Side-chain swaps in a minibinder for a MarR family regulator

A leucine on a beta strand sat at the heart of the target site, with small alanines nearby and charged residues around the rim. The target was a putative MarR family transcriptional regulator from Actinomycetota, and the binder was a 71-residue, three-helix design. Every structure and effect on binding described here came from a model's prediction, and none was measured.

Target sequence: MTQVPWLDDHQQRVWRAWLQVNGRLTAQMQRNMQADAGLSLPDFEVLVMLTDVESGSVRVSDLARGLQWERSRLSHHLTRMEKRGLVARAECVEDGRGAIVLLTPQGRTAIEAAAPAHVRTVRQLFIDRLDEADLAALNRITDKLLEGLPPQG

Starting binder: SNKNYSEGAKKLLETITKGFEEDGAYTKKEVEVLAKSFKRFADQIPDKESQDYKDNMGLYEGLEELLARSQ

Modelled complex:
């Protein structure tokens, strides 16, 4: 039997709503981040990752793994961020481990200014619209879905 | 000497210093590249009285001192 296992009407409504929420939430967060801080969401993600590391530095390969980005994509993005003074890079030719990336003072100022506004955005668009039962249900749902998806590297 | 850079810049300088002197995380060449980068950032800042300028110059000068004492 080669029948396609089409979604029923209810399943399709749920699936489409999930896609719409993810797309619209991401788009609004990007608009707010740009308006509030002059940063893209990818800029913010890189800066957050760098602030979470106690040393304030990380190899490009480790950063790419943590972000789940291809190394070449990250390198291009870091080039743009470096031109804006948000990060600094130093290449390690001798040991072949690739460049180190550091958060600059301007980058730290940018993330510190951006983070409170971003938290307010996440509350307004997502967290504060849900009660405790909703959050618990969503946590169970996301746990189930993540078990079936490829792990982060 | 009396340095006018922020706590963030001080912490970054400490991180690089420890990585170079204690952990072997950075080579001398990598520290040289970082120092040049901070000088370049400072040179691009028009307001030489701004905190951004002072921070980048402080990092540059601190790394140059680190390099000088490491020879």
């Amino acid at each position: 039997m080669t029948q396609v296992p089409w979604l029923d009407d209810h399943q399709q409504r749920v699936w489409r709503a999930w896609l719409q929420v993810n797309g619209r939430l991401t788009a609004q967060m990007q608009r707010n981040m740009q308006a509030d801080a002059g940063l893209s969401l990818p800029d913010f993600e890189v800066l957050v990752m760098l602030t979470d590391v106690e040393s304030g530095s990380v190899r490009v390969s480790d950063l790419a793994r943590g972000l789940q980005w291809e190394r070449s994509r990250l390198s291009h993005h870091l080039t743009r961020m470096e031109k804006r003074g948000l990060v600094a890079r130093a290449e390690c030719v001798e040991d072949g481990r690739g460049a180190i990336v550091l958060l600059t003072p301007q980058g730290r100022t940018a993330i510190e200014a951006a983070a409170p506004a971003h938290v307010r955005t996440v509350r307004q668009l997502f967290i504060d619209r849900l009660d405790e039962a909703d959050l618990a249900a969503l946590n169970r749902i996301t746990d189930k879905l993540l078990e079936g998806l490829p792990p982060q590297g | 000497s009396n340095k006018n850079y922020s706590e963030g810049a001080k912490k970054l300088l400490e991180t690089i210093t420890k990585g170079f002197e204690e952990d072997g995380a950075y080579t001398k060449k990598e520290v040289e590249v970082l120092a040049k980068s901070f000088k370049r950032f400072a040179d691009q800042i028009p307001d030489k009285e701004s905190q951004d300028y002072k921070d980048n110059m402080g990092l540059y000068e601190g790394l140059e001192e680190l390099l000088a004492r490491s020879q």

The binder's second helix lay along the target from Gly85 to Ala90, its first helix covered target Leu102, and its third reached target Pro105 and Gln106. Each round made two swaps in the parent, the best design up to then, so an outcome belonged to the pair.

Round 1 tried p.Leu34Tyr + p.Ser37Tyr in the second helix, where Leu34 rested on target Ala90 and Leu102, and Ser37 grazed target Glu82 and Arg89. The variant was predicted to bind less readily and was dropped. It could not be placed reliably, perhaps because two large rings crowded the strand.

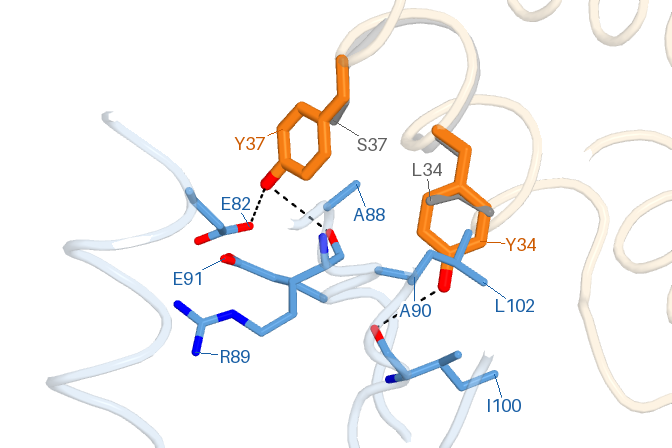
Swaps p.Leu34Tyr + p.Ser37Tyr near target Ala88, Ala90 and Leu102, with old side chains gray, new ones orange and target residues blue. These views use one predicted model apiece and draw its polar contacts as dashes; the text counts only contacts that most of the models share.

Round 2, p.Glu30Asp + p.Leu59Gln, altered a glutamate salt-bridged to target Arg59 and a third-helix leucine lying on target Pro105. The prediction placed it below the parent, which stayed. Its binding mode was uncertain, but aspartate may have fallen short of the arginine, and glutamine was probably a poor partner for the nonpolar proline ring.

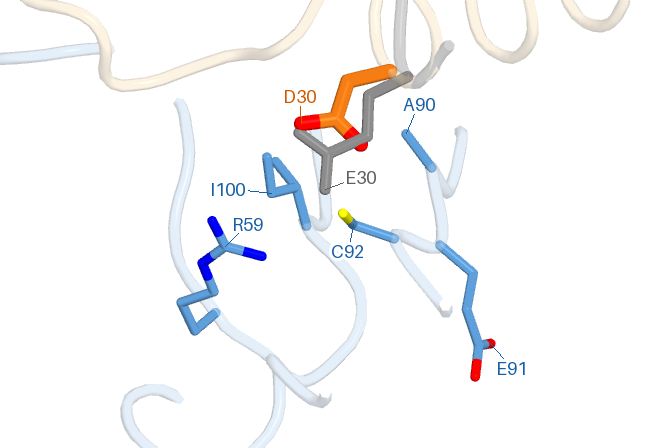
Swap p.Glu30Asp near target Arg59, Ala90 and Ile100.

Round 3 made p.Val33Ser + p.Phe41His in the second helix. Val33 had touched target Ala90, and Phe41 target Glu82 and Gly85. The variant was predicted to outperform the parent and replaced it. Ser33 and His41 hydrogen-bonded to the target backbone at Glu91 and Lys83, respectively, and binder Ser37 gained a bond to target Glu82. These bonds may have outweighed some lost first-helix packing.

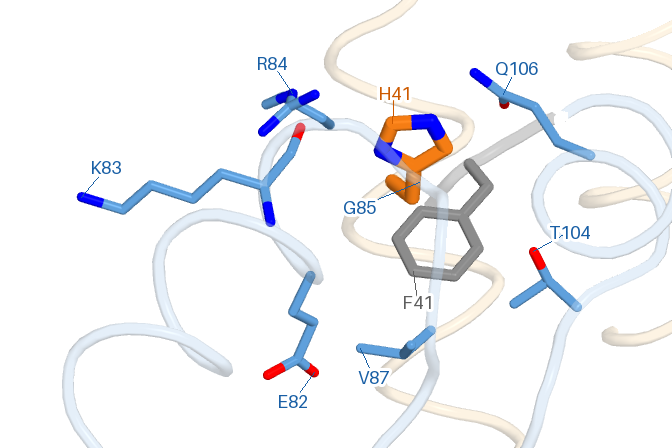
Swap p.Phe41His near target Lys83, Arg84 and Gly85.

Round 4, p.Glu30Asn + p.Leu59Asn, again changed the binder's partners for target Arg59 and Pro105. Predicted binding ended up far worse, and the pair was discarded. No dependable complex emerged; presumably the loss of the charge, the nonpolar cover or both was costly.

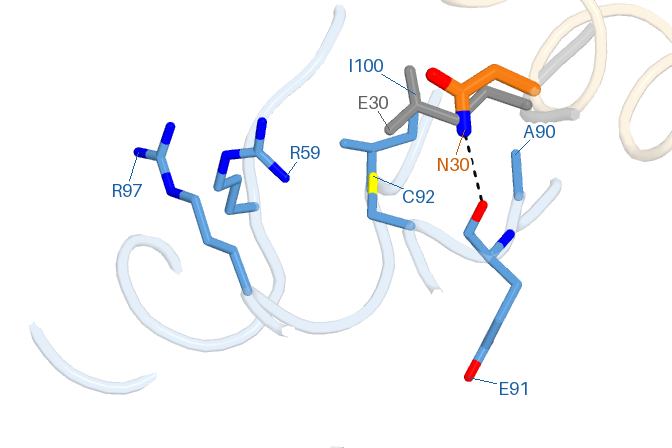
Swap p.Glu30Asn near target Arg59, Arg97 and Ile100.

Round 5 combined p.His41Phe + p.Asp52Val, replacing the histidine bonded to the backbone of target Lys83 and a third-helix aspartate against target Gln106. Relative to the parent, this seemed in the model to favor the complex strongly, and both swaps were kept. Phe41 lay on target Arg84, Gly85 and Gln106, Val52 also met Gln106, and binder Gln44 took over the Lys83 backbone bond. Packing against that glutamine was plausibly easier without a charge to desolvate.

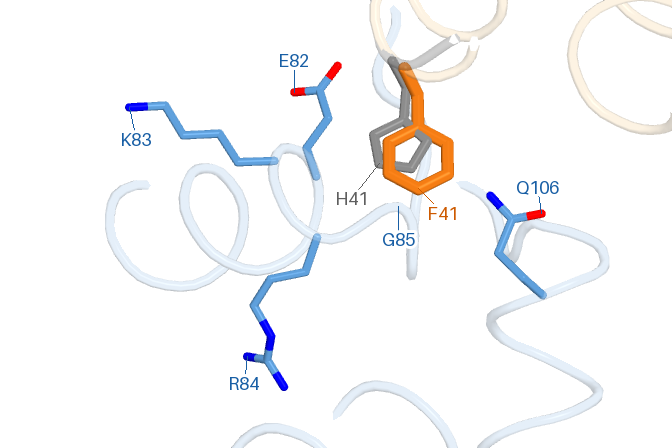
Swap p.His41Phe near target Arg84, Gly85 and Gln106.

Round 6 tested p.Gly8Glu + p.Thr27Glu. Gly8, in the first helix, only brushed target Pro105, and Thr27, in the following loop, had no lasting contact. The variant was computed to bind about as well as the parent, which was retained. Glu8 formed a salt bridge with target Arg108 and Glu27 with target Arg97, but Glu27 also approached target Asp95. Repulsion and exposure to water may have cancelled the gains.

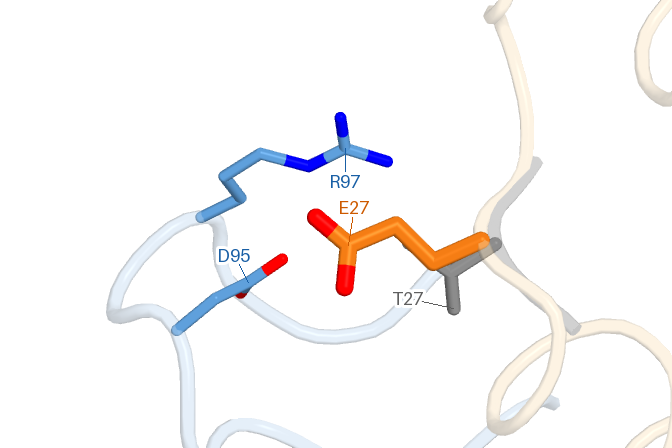
Swap p.Thr27Glu near target Asp95 and Arg97.

Round 7, p.Phe38Tyr + p.Phe41Tyr, added hydroxyls to the second-helix rings lying on target Ala88 and around target Gly85. The binder was now predicted to engage far less readily, so neither swap survived. The model found no convincing placement, suggesting that at least one ring lacked room or a partner for a hydroxyl.

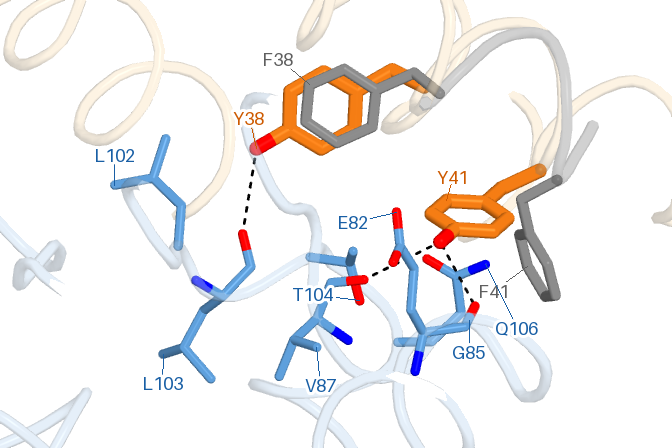
Swaps p.Phe41Tyr + p.Phe38Tyr near target Gly85, Leu102 and Thr104.

Round 8 made p.Tyr26Phe + p.Ser33Val. The loop residue Tyr26 had hydrogen-bonded to target Ser57 and leaned on target Ile100, while Ser33 bonded to the backbone of target Glu91. The prediction put the variant level with the parent, and it was not adopted. Both bonds vanished, but Phe26 contacted target Ile100 and Leu102, and Val33 stayed on target Ala90. Neither hydroxyl appeared essential.

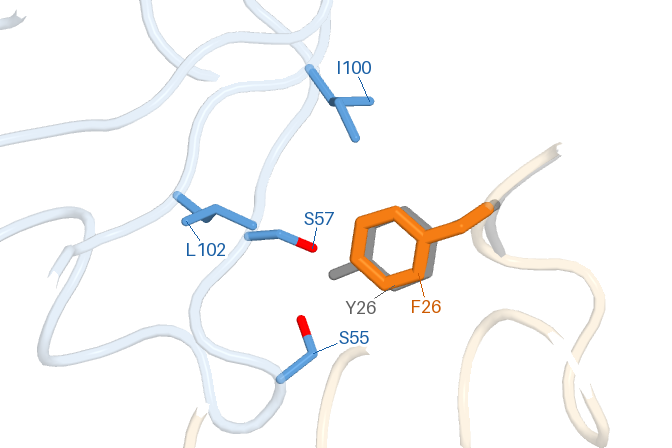
Swap p.Tyr26Phe near target Ser57, Ile100 and Leu102.

Round 9, p.Phe41Asn + p.Gln44Tyr, replaced the ring over target Gly85 and the glutamine bonded to the backbone of target Lys83. The parent was predicted to be much the better binder and remained. Asn41 bonded to the backbone of target Val87, whereas Tyr44 merely leaned on Lys83. A new polar contact apparently could not repay the lost ring and Lys83 bond.

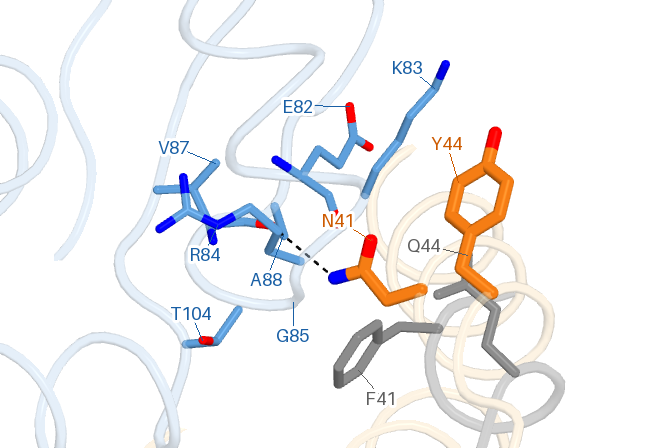
Swaps p.Phe41Asn + p.Gln44Tyr near target Lys83, Gly85 and Val87.

Round 10 tried p.Ser33Glu + p.Phe41Gln, changing the serine beside target Ala90 and Glu91 and the ring spanning target Arg84, Gly85 and Gln106. Modelled binding came out far worse, and the variant was set aside. Glu33 still touched Ala90, but Gln41 reached only Gly85, and binder Gln44 and Asn56 lost their hydrogen bonds to the target. That end of the interface seemed to have loosened.

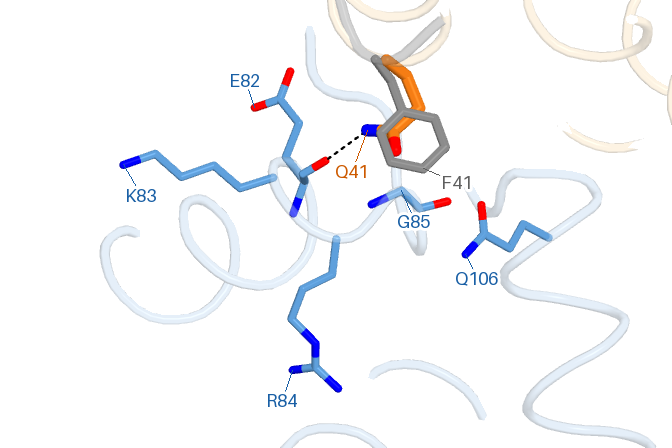
Swap p.Phe41Gln near target Arg84, Gly85 and Gln106.

Round 11 paired p.Ala9Val + p.Phe38Leu. Ala9, in the first helix, skimmed target Pro105, and Phe38 sat on target Ala88. The pair was predicted to disfavor the complex and was rejected. Val9 now met Pro105 and Leu38 kept Ala88, but binder Leu12 left Pro105 and binder Phe41 left target Gln106. The changed bulk may have shifted how the helices were seated.

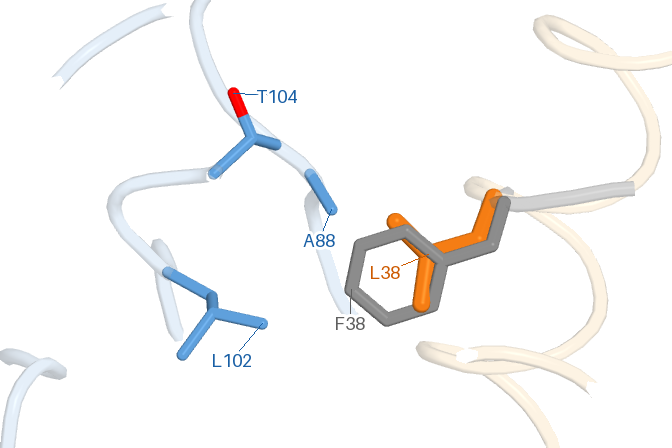
Swap p.Phe38Leu near target Ala88, Leu102 and Thr104.

Round 12, p.Ser37His + p.Phe41Gln, exchanged the serine bonded to target Glu82 and the ring on target Gly85. The variant was a worse predicted binder than the parent and went no further. His37 bonded to Glu82 and Gln41 to its backbone, yet binder Leu34 came off target Ala88 and Arg89. Polar bonds had probably been bought at the expense of close packing.

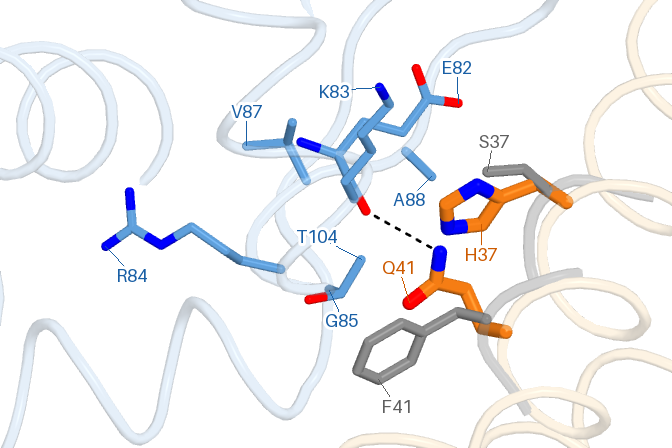
Swaps p.Phe41Gln + p.Ser37His near target Glu82, Gly85 and Ala88.

Round 13 made p.Leu34Met + p.Phe41Asp. Leu34 had nestled among target Ala88, Arg89, Ala90 and Leu102, with Phe41 still over target Gly85. The variant was expected to bind far less readily and was abandoned. No trustworthy arrangement was found. Aspartate may have been repelled by target Glu82, and flexible methionine may have fitted less snugly.

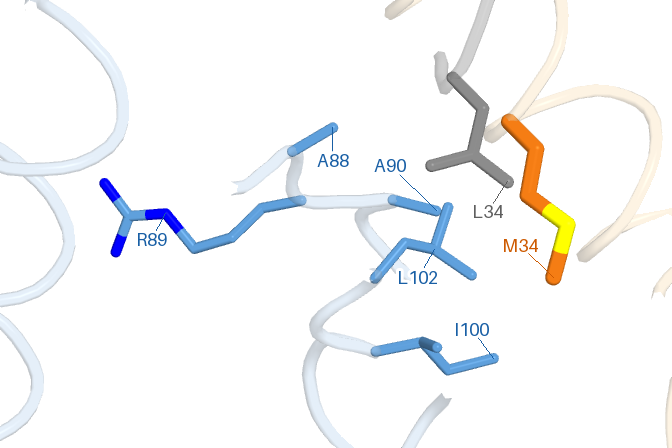
Swap p.Leu34Met near target Ala88, Ala90 and Leu102.

Round 14 combined p.Ser33Glu + p.Leu59Ile, at the serine bonded to the backbone of target Glu91 and the leucine on target Pro105. The prediction ranked it above the parent, and it became the new parent. Glu33 touched target Ala90 without the backbone bond, Ile59 stayed on Pro105, and binder Ser37 gained contact with target Ala88 and a bond to the backbone of target Arg89. The second helix may have settled closer. Since Glu33 was accommodated here, Gln41 looked the likelier culprit in round 10.

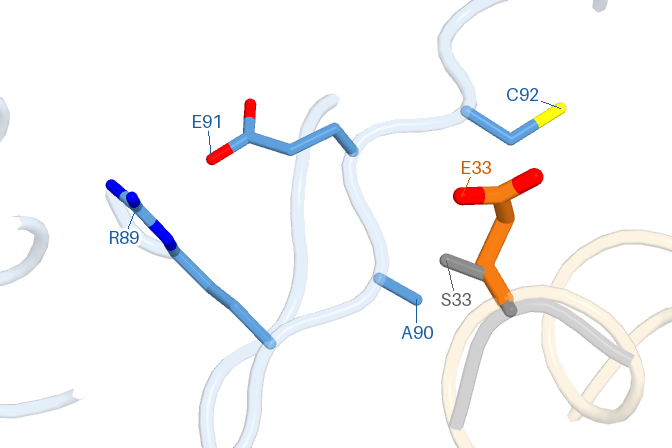
Swap p.Ser33Glu near target Arg89, Ala90 and Glu91.

Round 15, p.Leu12Ala + p.Phe38Val, shortened a first-helix leucine on target Leu102 and Pro105 and the ring on target Ala88, Leu102 and Thr104. The parent was predicted to bind far better and was kept. Both small side chains hardly reached the target, and binder Leu34 also lost Leu102, which suggested a hollowed-out hydrophobic center.

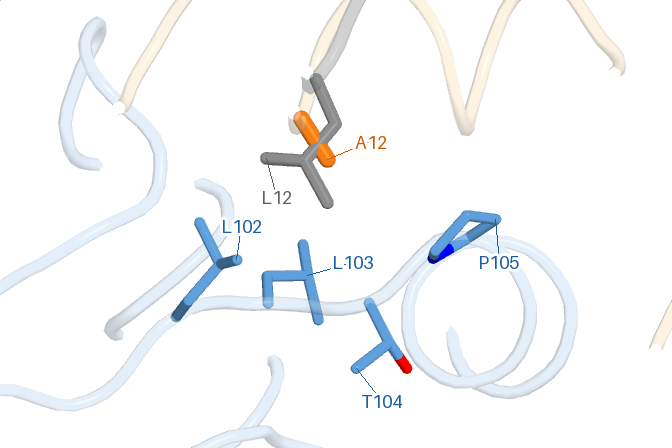
Swap p.Leu12Ala near target Leu102 and Pro105.

Round 16 tried p.Lys29Gln + p.Val52His. Lys29, in the second helix, formed a salt bridge with target Glu94, and Val52 lay against target Gln106. Computed binding ended up much worse, leaving the parent in place. Gln29 scarcely contacted the target, His52 stayed on Gln106, and binder Leu34 and Ser37 let go of target Arg89. The missing charge or the bulkier ring could have been responsible.

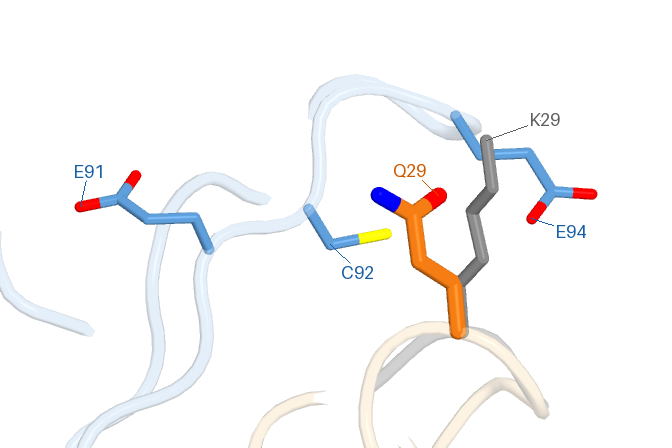
Swap p.Lys29Gln near target Glu91 and Glu94.

Round 17, p.Arg40Ala + p.Val52Leu, changed the second-helix arginine paired with target Glu82 and the valine on target Gln106. It was predicted to disfavor the complex strongly and was not carried forward. Its placement was unreliable, so a lost salt bridge and an oversized leucine remained only possible explanations.

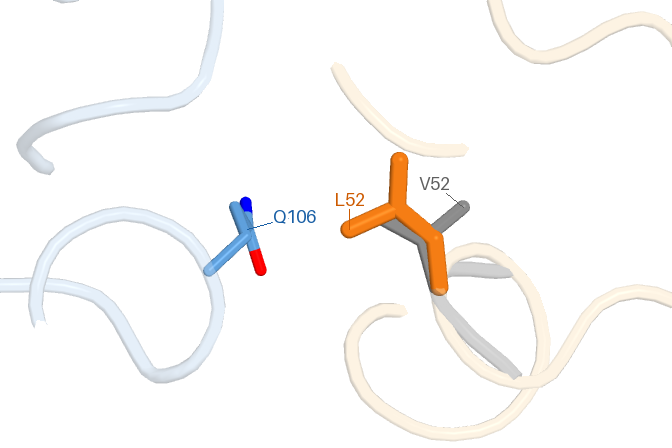
Swap p.Val52Leu near target Gln106, with the variant superimposed on the earlier design's pose.

Round 18 made p.Lys29Ala + p.Arg40Ile, replacing the binder's salt-bridge partners for target Glu94 and Glu82. The variant was a far worse predicted binder, and the parent stood. The model gave no credible complex, consistent with these charges helping to hold the second helix in register.

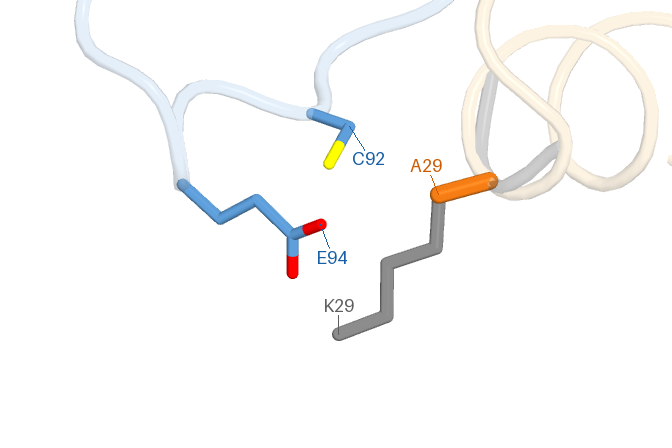
Swap p.Lys29Ala near target Cys92 and Glu94, with the variant superimposed on the earlier design's pose.

The best design overall came from round 14 and differed from the start by p.Val33Glu + p.Asp52Val + p.Leu59Ile. It was predicted to bind far better than the starting design, with a confidently modelled interface.

Final binder: SNKNYSEGAKKLLETITKGFEEDGAYTKKEVEELAKSFKRFADQIPDKESQVYKDNMGIYEGLEELLARSQ

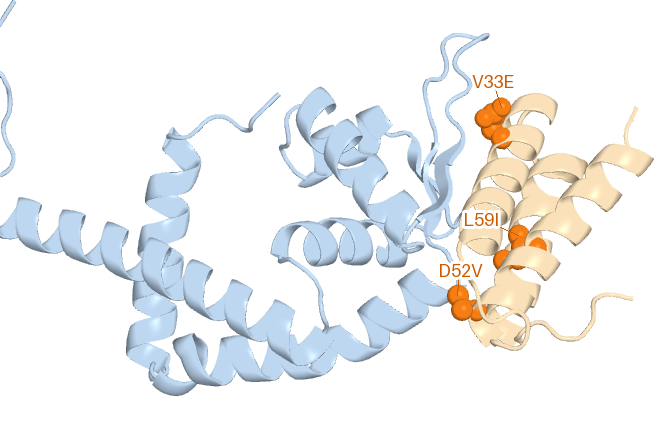
The whole final complex, with the target pale blue, the binder pale orange and side chains that differ from the start shown as orange spheres.

With the caveat that swaps always came in pairs, the predictions favored a well-filled nonpolar center, with binder Leu12, Leu34 and Phe38 around target Leu102 and Ala88. They favored a flat ring over target Gly85 at binder position 41, where phenylalanine served in the best design and histidine was tolerated. On the third helix they preferred compact valine at 52 against target Gln106 and an aliphatic residue at 59 on target Pro105. At the rim they favored complementary charges, with binder Lys29, Glu30 and Arg40 facing target Glu94, Arg59 and Glu82, along with a small serine at binder position 37. Binder position 33 accepted varied side chains, and extra peripheral salt bridges brought no net gain. The changes to avoid were those that shrank the central side chains, crowded them with tyrosine, put an amide or acid at 41 or an amide at 59, or stripped the rim charges.